Antibody variants against a PRC-barrel protein

The binder covers a patch of strands and adjoining loops on a PRC-barrel domain-containing protein from Bacillaceae, a surface that mixes hydrophobic, polar and charged side chains.

Target sequence: MMISELQMKEIISVETGQRLGHLSDLEVDVERGRILALIVSAKGKMMGLFGKEEEIVIPWETIVTIGEDVILVKNVTKPVVYPEQKVE

Starting antibody Fv: VH: EVQLVQSGAEVKKPGASVKVSCKASGYTFTDYNMHWVRQAPGQGLEWIGYIMTFVGYKTYRRKFQGRVTMTADTSTSTVYMELSSLRSEDTAVYYCARTDLYEVSYQGLDYWGQGTLVTVSS VL: DVQVTQSPSSLSASVGDRVTITCRSSQSLLDIFGKNLLSWYLHKPGKAPQLLIYEASNRASGVPDRFSGSGSGTDFTLTISSLQPEDFATYYCQQLNSVPSTFGQGTKVEIK

Here is the predicted structure of the unmutated complex.
């Protein structure tokens, strides 16, 4: 299966039924040749964010099913938010 | 416009099975998940499970695992819930209700079927 | 499993009263997008439940302004600012942030 085929699939949380979006990047372990996580851009979808790129990290082990049109996932962690440097 | 129409009331004996239908109209059937919720006499609402109508993925509350089966027929826009090995405590009104799949607004169970009374008695 | 607990179990009130019902979750209901996946429903005997509030604070279509929802994380409140005769019913909160989805035990609002 090609990365481009994965990128066309809708990623959906089975816990909430929410569409999370499409694959935008992969976290890989180059030493072992393994995919660690699917990365989905959440830009513009997050409440209270500062307009920088927000990413949803989906660990490989949380994938329930990779189907023709969808990737079903569970236990999706809260996205990593990279705060803007602005302080007080 | 959006309607969920359920099958009629049923009376069953302990040990039997029941299959309740929920026919959807007025919206794109595969854009919404379908939940089943029941209310036994004198009790609150109890979530049973849901089915993703687009792909057929199902998940059930643990107490129903092994006794409940949900299916979807996209050609008729109908969801079915079958509950087997019926007991008297399964006497309840069973509701189907839809929920939105989309990421920006999650509108809860916005439309409900009219309910189906299932009575289990000898 | 996530538990949601409503308070009170029942209350008596008169038309025009301000009514407040609380819902407490055993875990945060903030989803990965920062939305609180907590809904409120009105339920009368013989009728299907009716969605009042979704995402903790948004009124569903056609729901009167006297209904409002607030709270975040684990603590949520439904407020009816001036109770009307049609508001005597049982109210339920529901968390939709994890499976199994769970309802509160209900709050019956009765005429005094």
């Amino acid at each position: 299966m090609m990365i481009s085929e994965l990128q066309m699939k809708e990623i959906i949380s089975v816990e909430t039924g929410q569409r999370l979006g499409h694959l935008s990047d992969l976290e890989v372990d180059v030493e072992r040749g393994r995919i660690l996580a699917l990365i989905v851009s959440a830009k513009g979808k997050m409440m209270g964010l500062f307009g920088k790129e927000e990413e949803i990290v989906i660990p490989w082990e949380t994938i329930v099913t990779i189907g023709e049109d969808v990737i079903l996932v569970k236990n999706v962690t809260k996205p990593v938010v990279y705060p803007e440097q602005k302080v007080e | 416009e959006v309607q969920l129409v359920q099958s009629g009331a049923e009376v069953k004996k302990p040990g039997a099975s029941v299959k309740v239908s929920c026919k959807a109209s007025g919206y794109t059937f595969t854009d919404y998940n379908m939940h089943w919720v029941r209310q036994a006499p004198g009790q609150g609402l109890e979530w049973i499970g849901y089915i993703m109508t687009f792909v057929g993925y199902k998940t059930y509350r643990r107490k129903f695992q092994g006794r409940v089966t949900m299916t979807a027929d996209t050609s008729t826009s109908t969801v079915y819930m079958e509950l087997s090995s019926l007991r008297s405590e399964d006497t309840a009104v069973y509701y189907c209700a839809r929920t939105d799949l989309y990421e920006v607004s999650y509108q809860g169970l916005d439309y409900w079927g009219q309910g189906t009374l299932v009575t289990v008695s000898s | 499993d996530v538990q949601v607990t409503q308070s009170p179990s029942s209350l008596s009130a008169s038309v025009g009263d301000r009514v407040t019902i609380t819902c407490r979750s055993s875990q945060s209901l903030l989803d990965i997008f920062g939305k609180n996946l907590l809904s409120w429903y009105l339920h009368k005997p013989g009728k299907a439940p009716q969605l009042l509030i979704y995402e903790a604070s948004n009124r569903a279509s056609g729901v009167p302004d006297r209904f409002s929802g607030s709270g975040s994380g684990t603590d949520f409140t439904l407020t009816i600012s001036s109770l009307q005769p049609e508001d005597f019913a049982t109210y339920y909160c529901q968390q939709l942030n994890s499976v199994p989805s769970t309802f509160g035990q209900g709050t019956k609002v009765e005429i005094k």

All structures here are models, and every statement about binding is a prediction drawn from them, not a measurement. Numbering is sequential along each chain. Each variant is built on and compared with the reference, the best design so far.

With light-chain I32→V, the binder is predicted to bind better. In CDR-L1, isoleucine rests against target L20, I56, V76 and T77. Valine, one carbon smaller, keeps I56 and V76, while neighboring light-chain F33 loses target M46. A compact side chain may fit this hydrophobic patch more easily, though the contacts alone do not explain the gain. This variant becomes the reference.

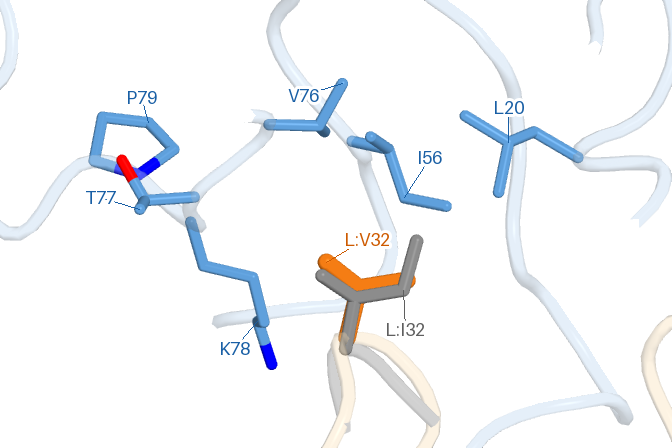
Light-chain I32→V, with the old side chain in gray, the new one in orange, and target residues including L20, I56, V76 and T77 in blue. Here and below, any dashes link polar atoms that lie close in one sampled model; the text follows the consensus of the predictions, so the two can differ.

Heavy-chain M52→W gives what is expected to be a far poorer binder than the reference. The CDR-H2 methionine lies across target I12, V14 and L72, whereas with tryptophan the model finds no reliable binding arrangement. The rigid double ring is probably too bulky for a space that a flexible chain fills. Methionine stays.

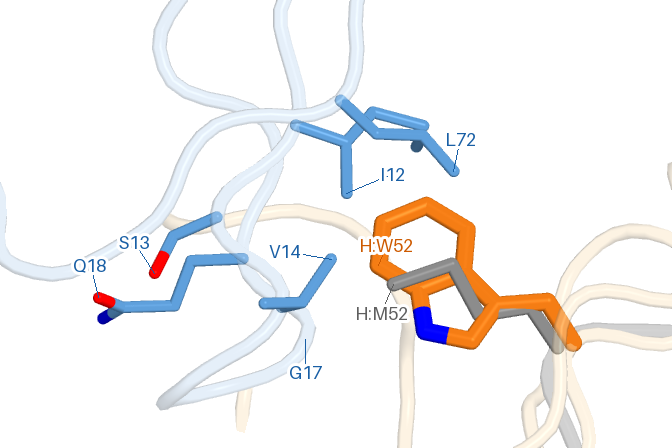
Heavy-chain M52→W, overlaid on the reference pose, near target I12, V14 and L72.

Following light-chain V99→D, predicted binding is about the same. This CDR-L3 valine touches target E15 and hydrogen-bonds to it through the backbone. Aspartate keeps the contact without the bond, and light-chain V32 loses target I56. The site seems tolerant, even of an acid beside an acid, but the change is not kept.

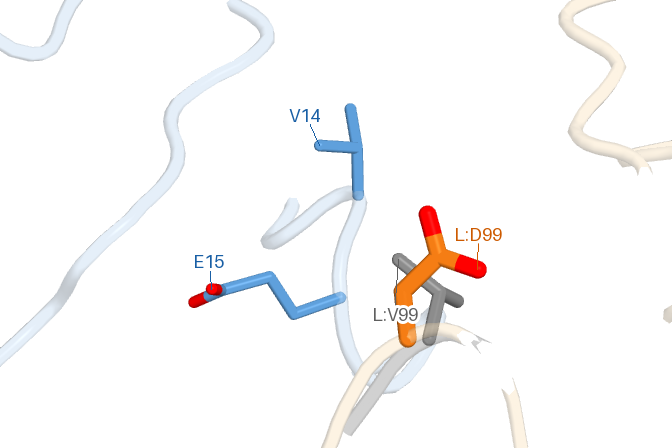
Light-chain V99→D beside target V14 and E15.

Swapped into the reference, heavy-chain Y50→T impairs modeled binding. The CDR-H2 tyrosine hydrogen-bonds to the backbone of target V14. Threonine also has a hydroxyl but appears too short to reach, and makes no lasting contact. Heavy-chain M52 also loses target L72, and new contacts with target Q18 and R19 apparently do not compensate. Tyrosine is retained.

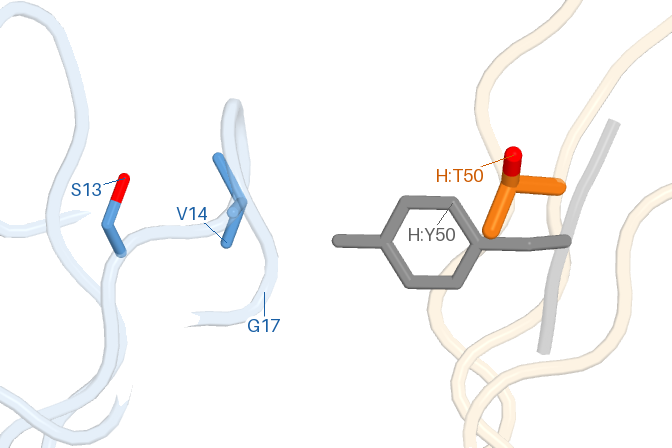
Heavy-chain Y50→T with target S13, V14 and G17.

If light-chain F33→A is introduced, the prediction is a large loss of binding. In CDR-L1, phenylalanine contacts target Q18, L20, K45 and I56, and its backbone pairs with that of target M47. The alanine variant cannot be placed with confidence, suggesting that the ring supplies packing a methyl group cannot replace. The reference stands.

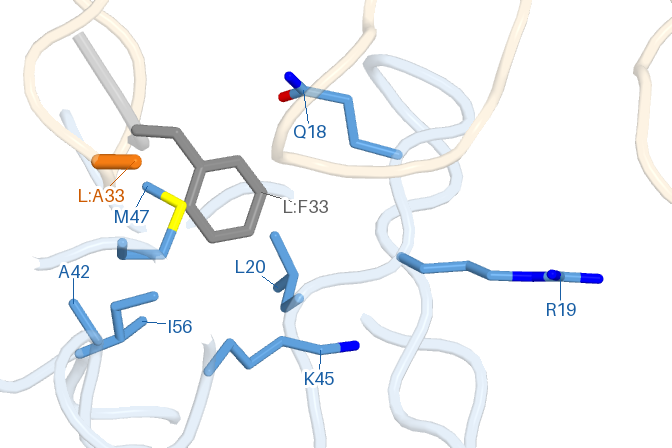
Light-chain F33→A among target Q18, L20, K45, M47 and I56.

As for light-chain V99→P, the binder ends up with weaker predicted binding. Valine's packing and backbone bond to target E15 give way to an uncertain pose. Proline lacks a backbone NH, but aspartate loses the bond at no clear cost, so a constraint on loop shape is the likelier cause. Valine stays.

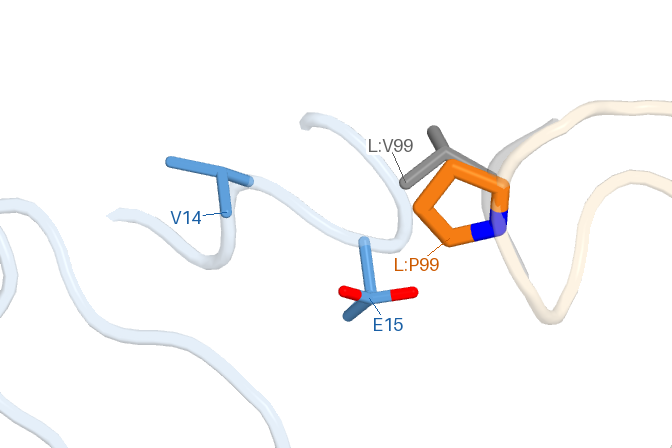
Light-chain V99→P, overlaid on the reference pose, near target V14 and E15.

Light-chain S98→L makes a poorer binder than the reference, by prediction. Both serine and leucine only graze target E15 from CDR-L3, so the contacts leave the loss unexplained. The change is dropped.

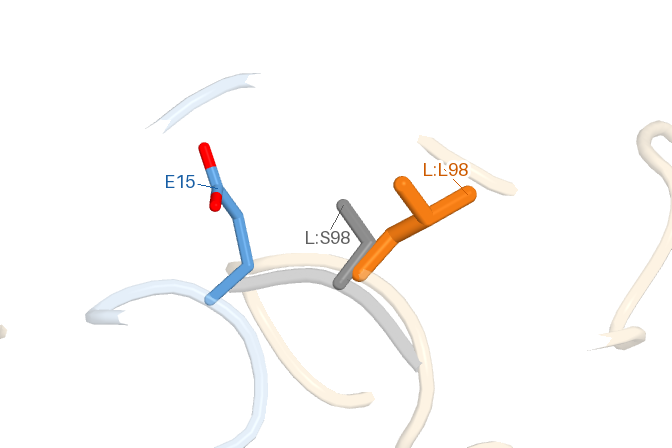
Light-chain S98→L next to target E15.

Following heavy-chain E103→P, computed binding is enhanced. The CDR-H3 glutamate touches target R19 and forms a salt bridge with target K45; proline gives up the bridge and sits against target Q18 and R19. Heavy-chain N33 gains a hydrogen bond to the backbone of target G17, and heavy-chain F54 and L101 reach target I12, although some contacts go, including the bond from light-chain D31 to target Q18. Proline may hold the loop in a shape worth more than the charge pair. This is the new reference.

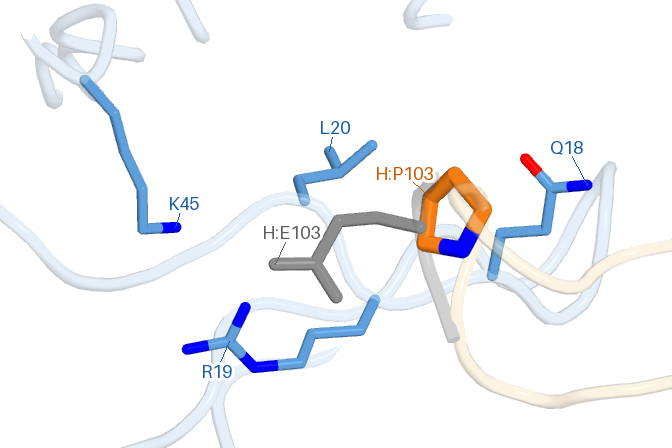
Heavy-chain E103→P with target Q18, R19 and K45.

Placed in the reference, heavy-chain Y57→I severely impairs predicted binding. The CDR-H2 tyrosine covers target V14 and L72, while isoleucine leaves the complex without a dependable pose. Hydrophobicity alone seems insufficient at this spot, and tyrosine is kept.

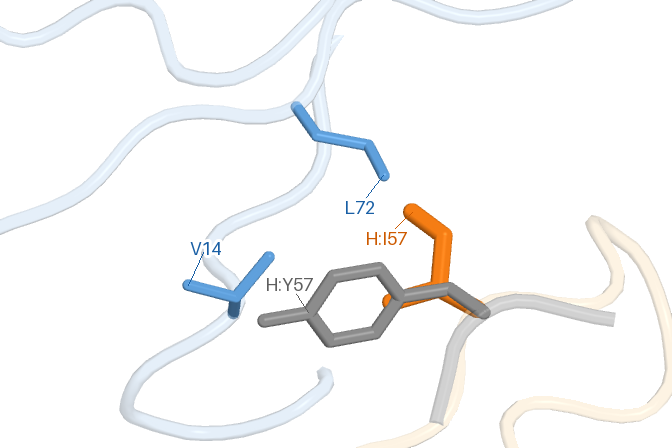
Heavy-chain Y57→I, overlaid on the reference pose, beside target V14 and L72.

If light-chain V32→Y is introduced, the computed verdict is much weaker binding. In the current reference, valine nestles against target I56, V76 and T77. With tyrosine, no convincing pose emerges. Together with valine's advantage over isoleucine, this suggests that room here is limited. Valine remains.

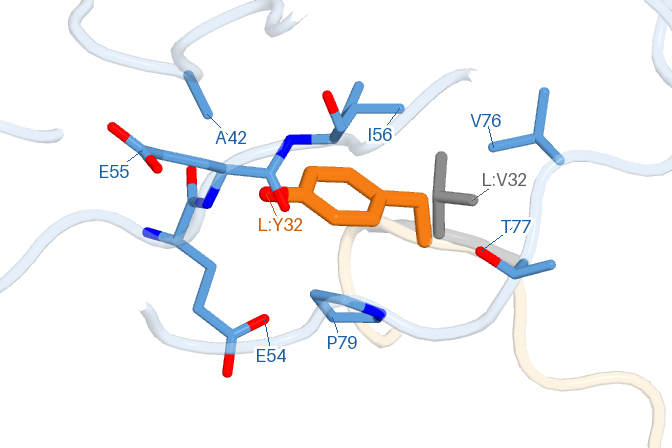
Light-chain V32→Y near target I56, V76 and T77.

With heavy-chain Y57→L, the binder is predicted to bind far worse. Tyrosine's contacts with target V14 and L72 again give way to an unresolved arrangement. Since both aliphatic replacements fare badly, the site probably needs the reach or flat face of the ring. The reference is unchanged.

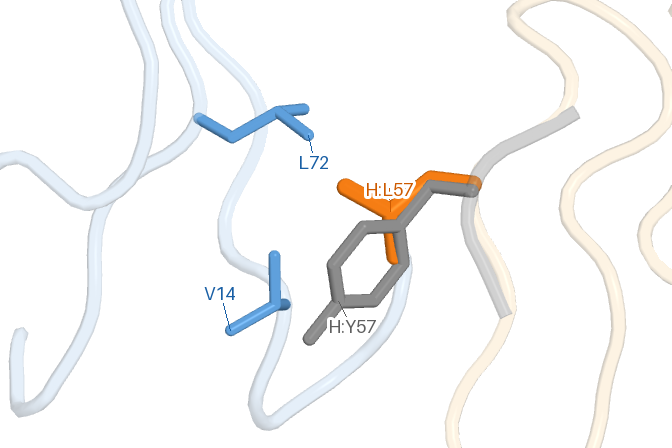
Heavy-chain Y57→L, overlaid on the reference pose, with target V14 and L72.

Heavy-chain Y106→R is expected to make a much poorer binder. The CDR-H3 tyrosine leans on target Q18, whereas arginine finds no stable partner. Heavy-chain P103 also loses Q18, and heavy-chain F54 and L101 lose target I12, despite gains elsewhere at target V14 and R19. The ring may help seat the whole loop, and it is retained.

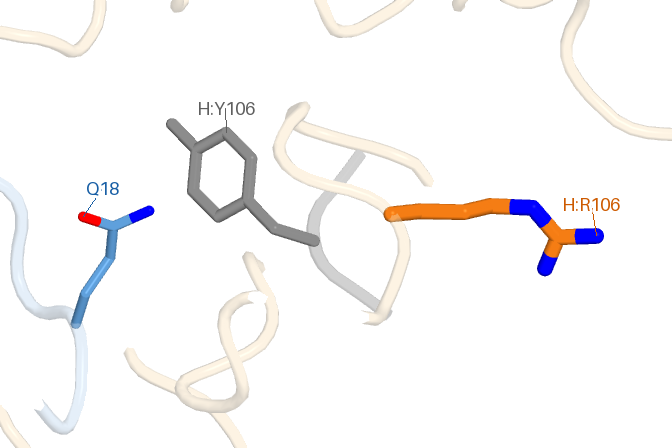
Heavy-chain Y106→R beside target Q18.

After heavy-chain L101→F, modeled binding is essentially unaltered. This CDR-H3 position trades packing on target I12 for target Q18 and R19, which heavy-chain P103 relinquishes. Hydrogen bonds to target T16 and Q18 return elsewhere. Both residues pair their backbone with that of target R19, which may matter more than the choice between these side chains. Leucine stays.

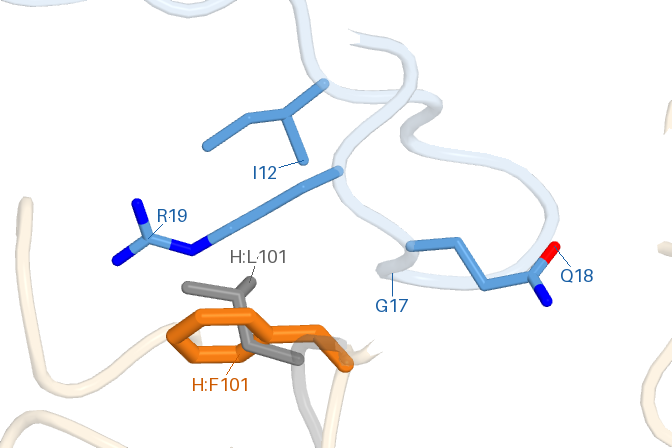
Heavy-chain L101→F among target I12, Q18 and R19.

Swapped into the reference, heavy-chain F54→Y boosts predicted binding. Both rings lie against target I12 and V70 from CDR-H2. The added hydroxyl may suit a partly exposed position, but no new contact accounts for the gain. The variant becomes the reference.

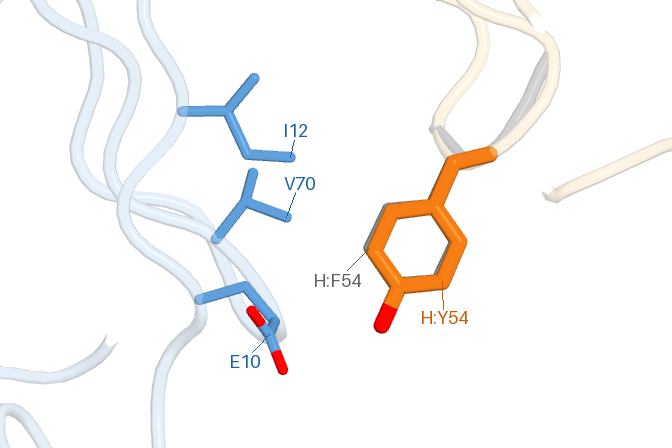
Heavy-chain F54→Y with target E10, I12 and V70.

If heavy-chain N33→L is introduced, the prediction is severe impairment. The CDR-H1 asparagine hydrogen-bonds to the backbone of target G17. Leucine, similar in size, touches G17 but cannot make that bond, probably leaving a polar backbone group covered and unpaired. Heavy-chain Y54 also loses target I12, though some packing is gained elsewhere. Asparagine is kept.

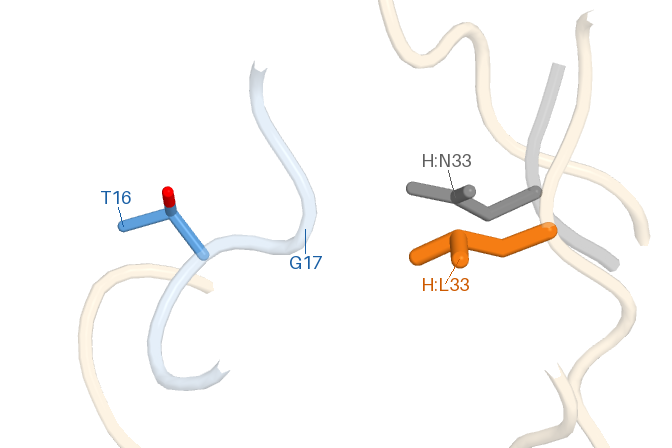
Heavy-chain N33→L near target T16 and G17.

The best design overall carries light-chain I32→V, heavy-chain E103→P and heavy-chain F54→Y. It is predicted to bind far better than the start, with moderate confidence in the modeled interface.

Final sequence: VH: EVQLVQSGAEVKKPGASVKVSCKASGYTFTDYNMHWVRQAPGQGLEWIGYIMTYVGYKTYRRKFQGRVTMTADTSTSTVYMELSSLRSEDTAVYYCARTDLYPVSYQGLDYWGQGTLVTVSS VL: DVQVTQSPSSLSASVGDRVTITCRSSQSLLDVFGKNLLSWYLHKPGKAPQLLIYEASNRASGVPDRFSGSGSGTDFTLTISSLQPEDFATYYCQQLNSVPSTFGQGTKVEIK

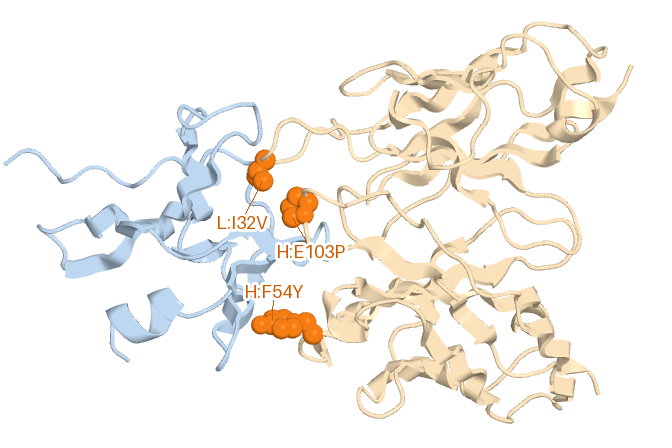
The final complex, with the target in pale blue, the binder in pale orange, and side chains that differ from the start as orange spheres.

The predictions favor a binder that combines hydrogen bonds to the target's backbone with closely fitted hydrophobic packing. Heavy-chain Y50 and N33 offer polar side chains of suitable reach to target V14 and G17, while heavy-chain 101, as leucine or phenylalanine, pairs its backbone with target R19. The target patch of I12, V14, V70 and L72 favors flexible methionine at heavy-chain 52 and tyrosines at heavy-chain 54 and 57. The target patch of L20, I56, V76 and T77 favors compact valine at light-chain 32 beside the ring of light-chain F33. Around target Q18, the preference is for proline at heavy-chain 103, even at the cost of a salt bridge, and tyrosine at heavy-chain 106.

The same predictions argue against bulky rings at heavy-chain 52 or light-chain 32, leucine at light-chain 98 and proline at light-chain 99. They also disfavor removing the rings at heavy-chain 57, heavy-chain 106 or light-chain 33, or giving up the side chains at heavy-chain 33 and 50 that bond to the target's backbone.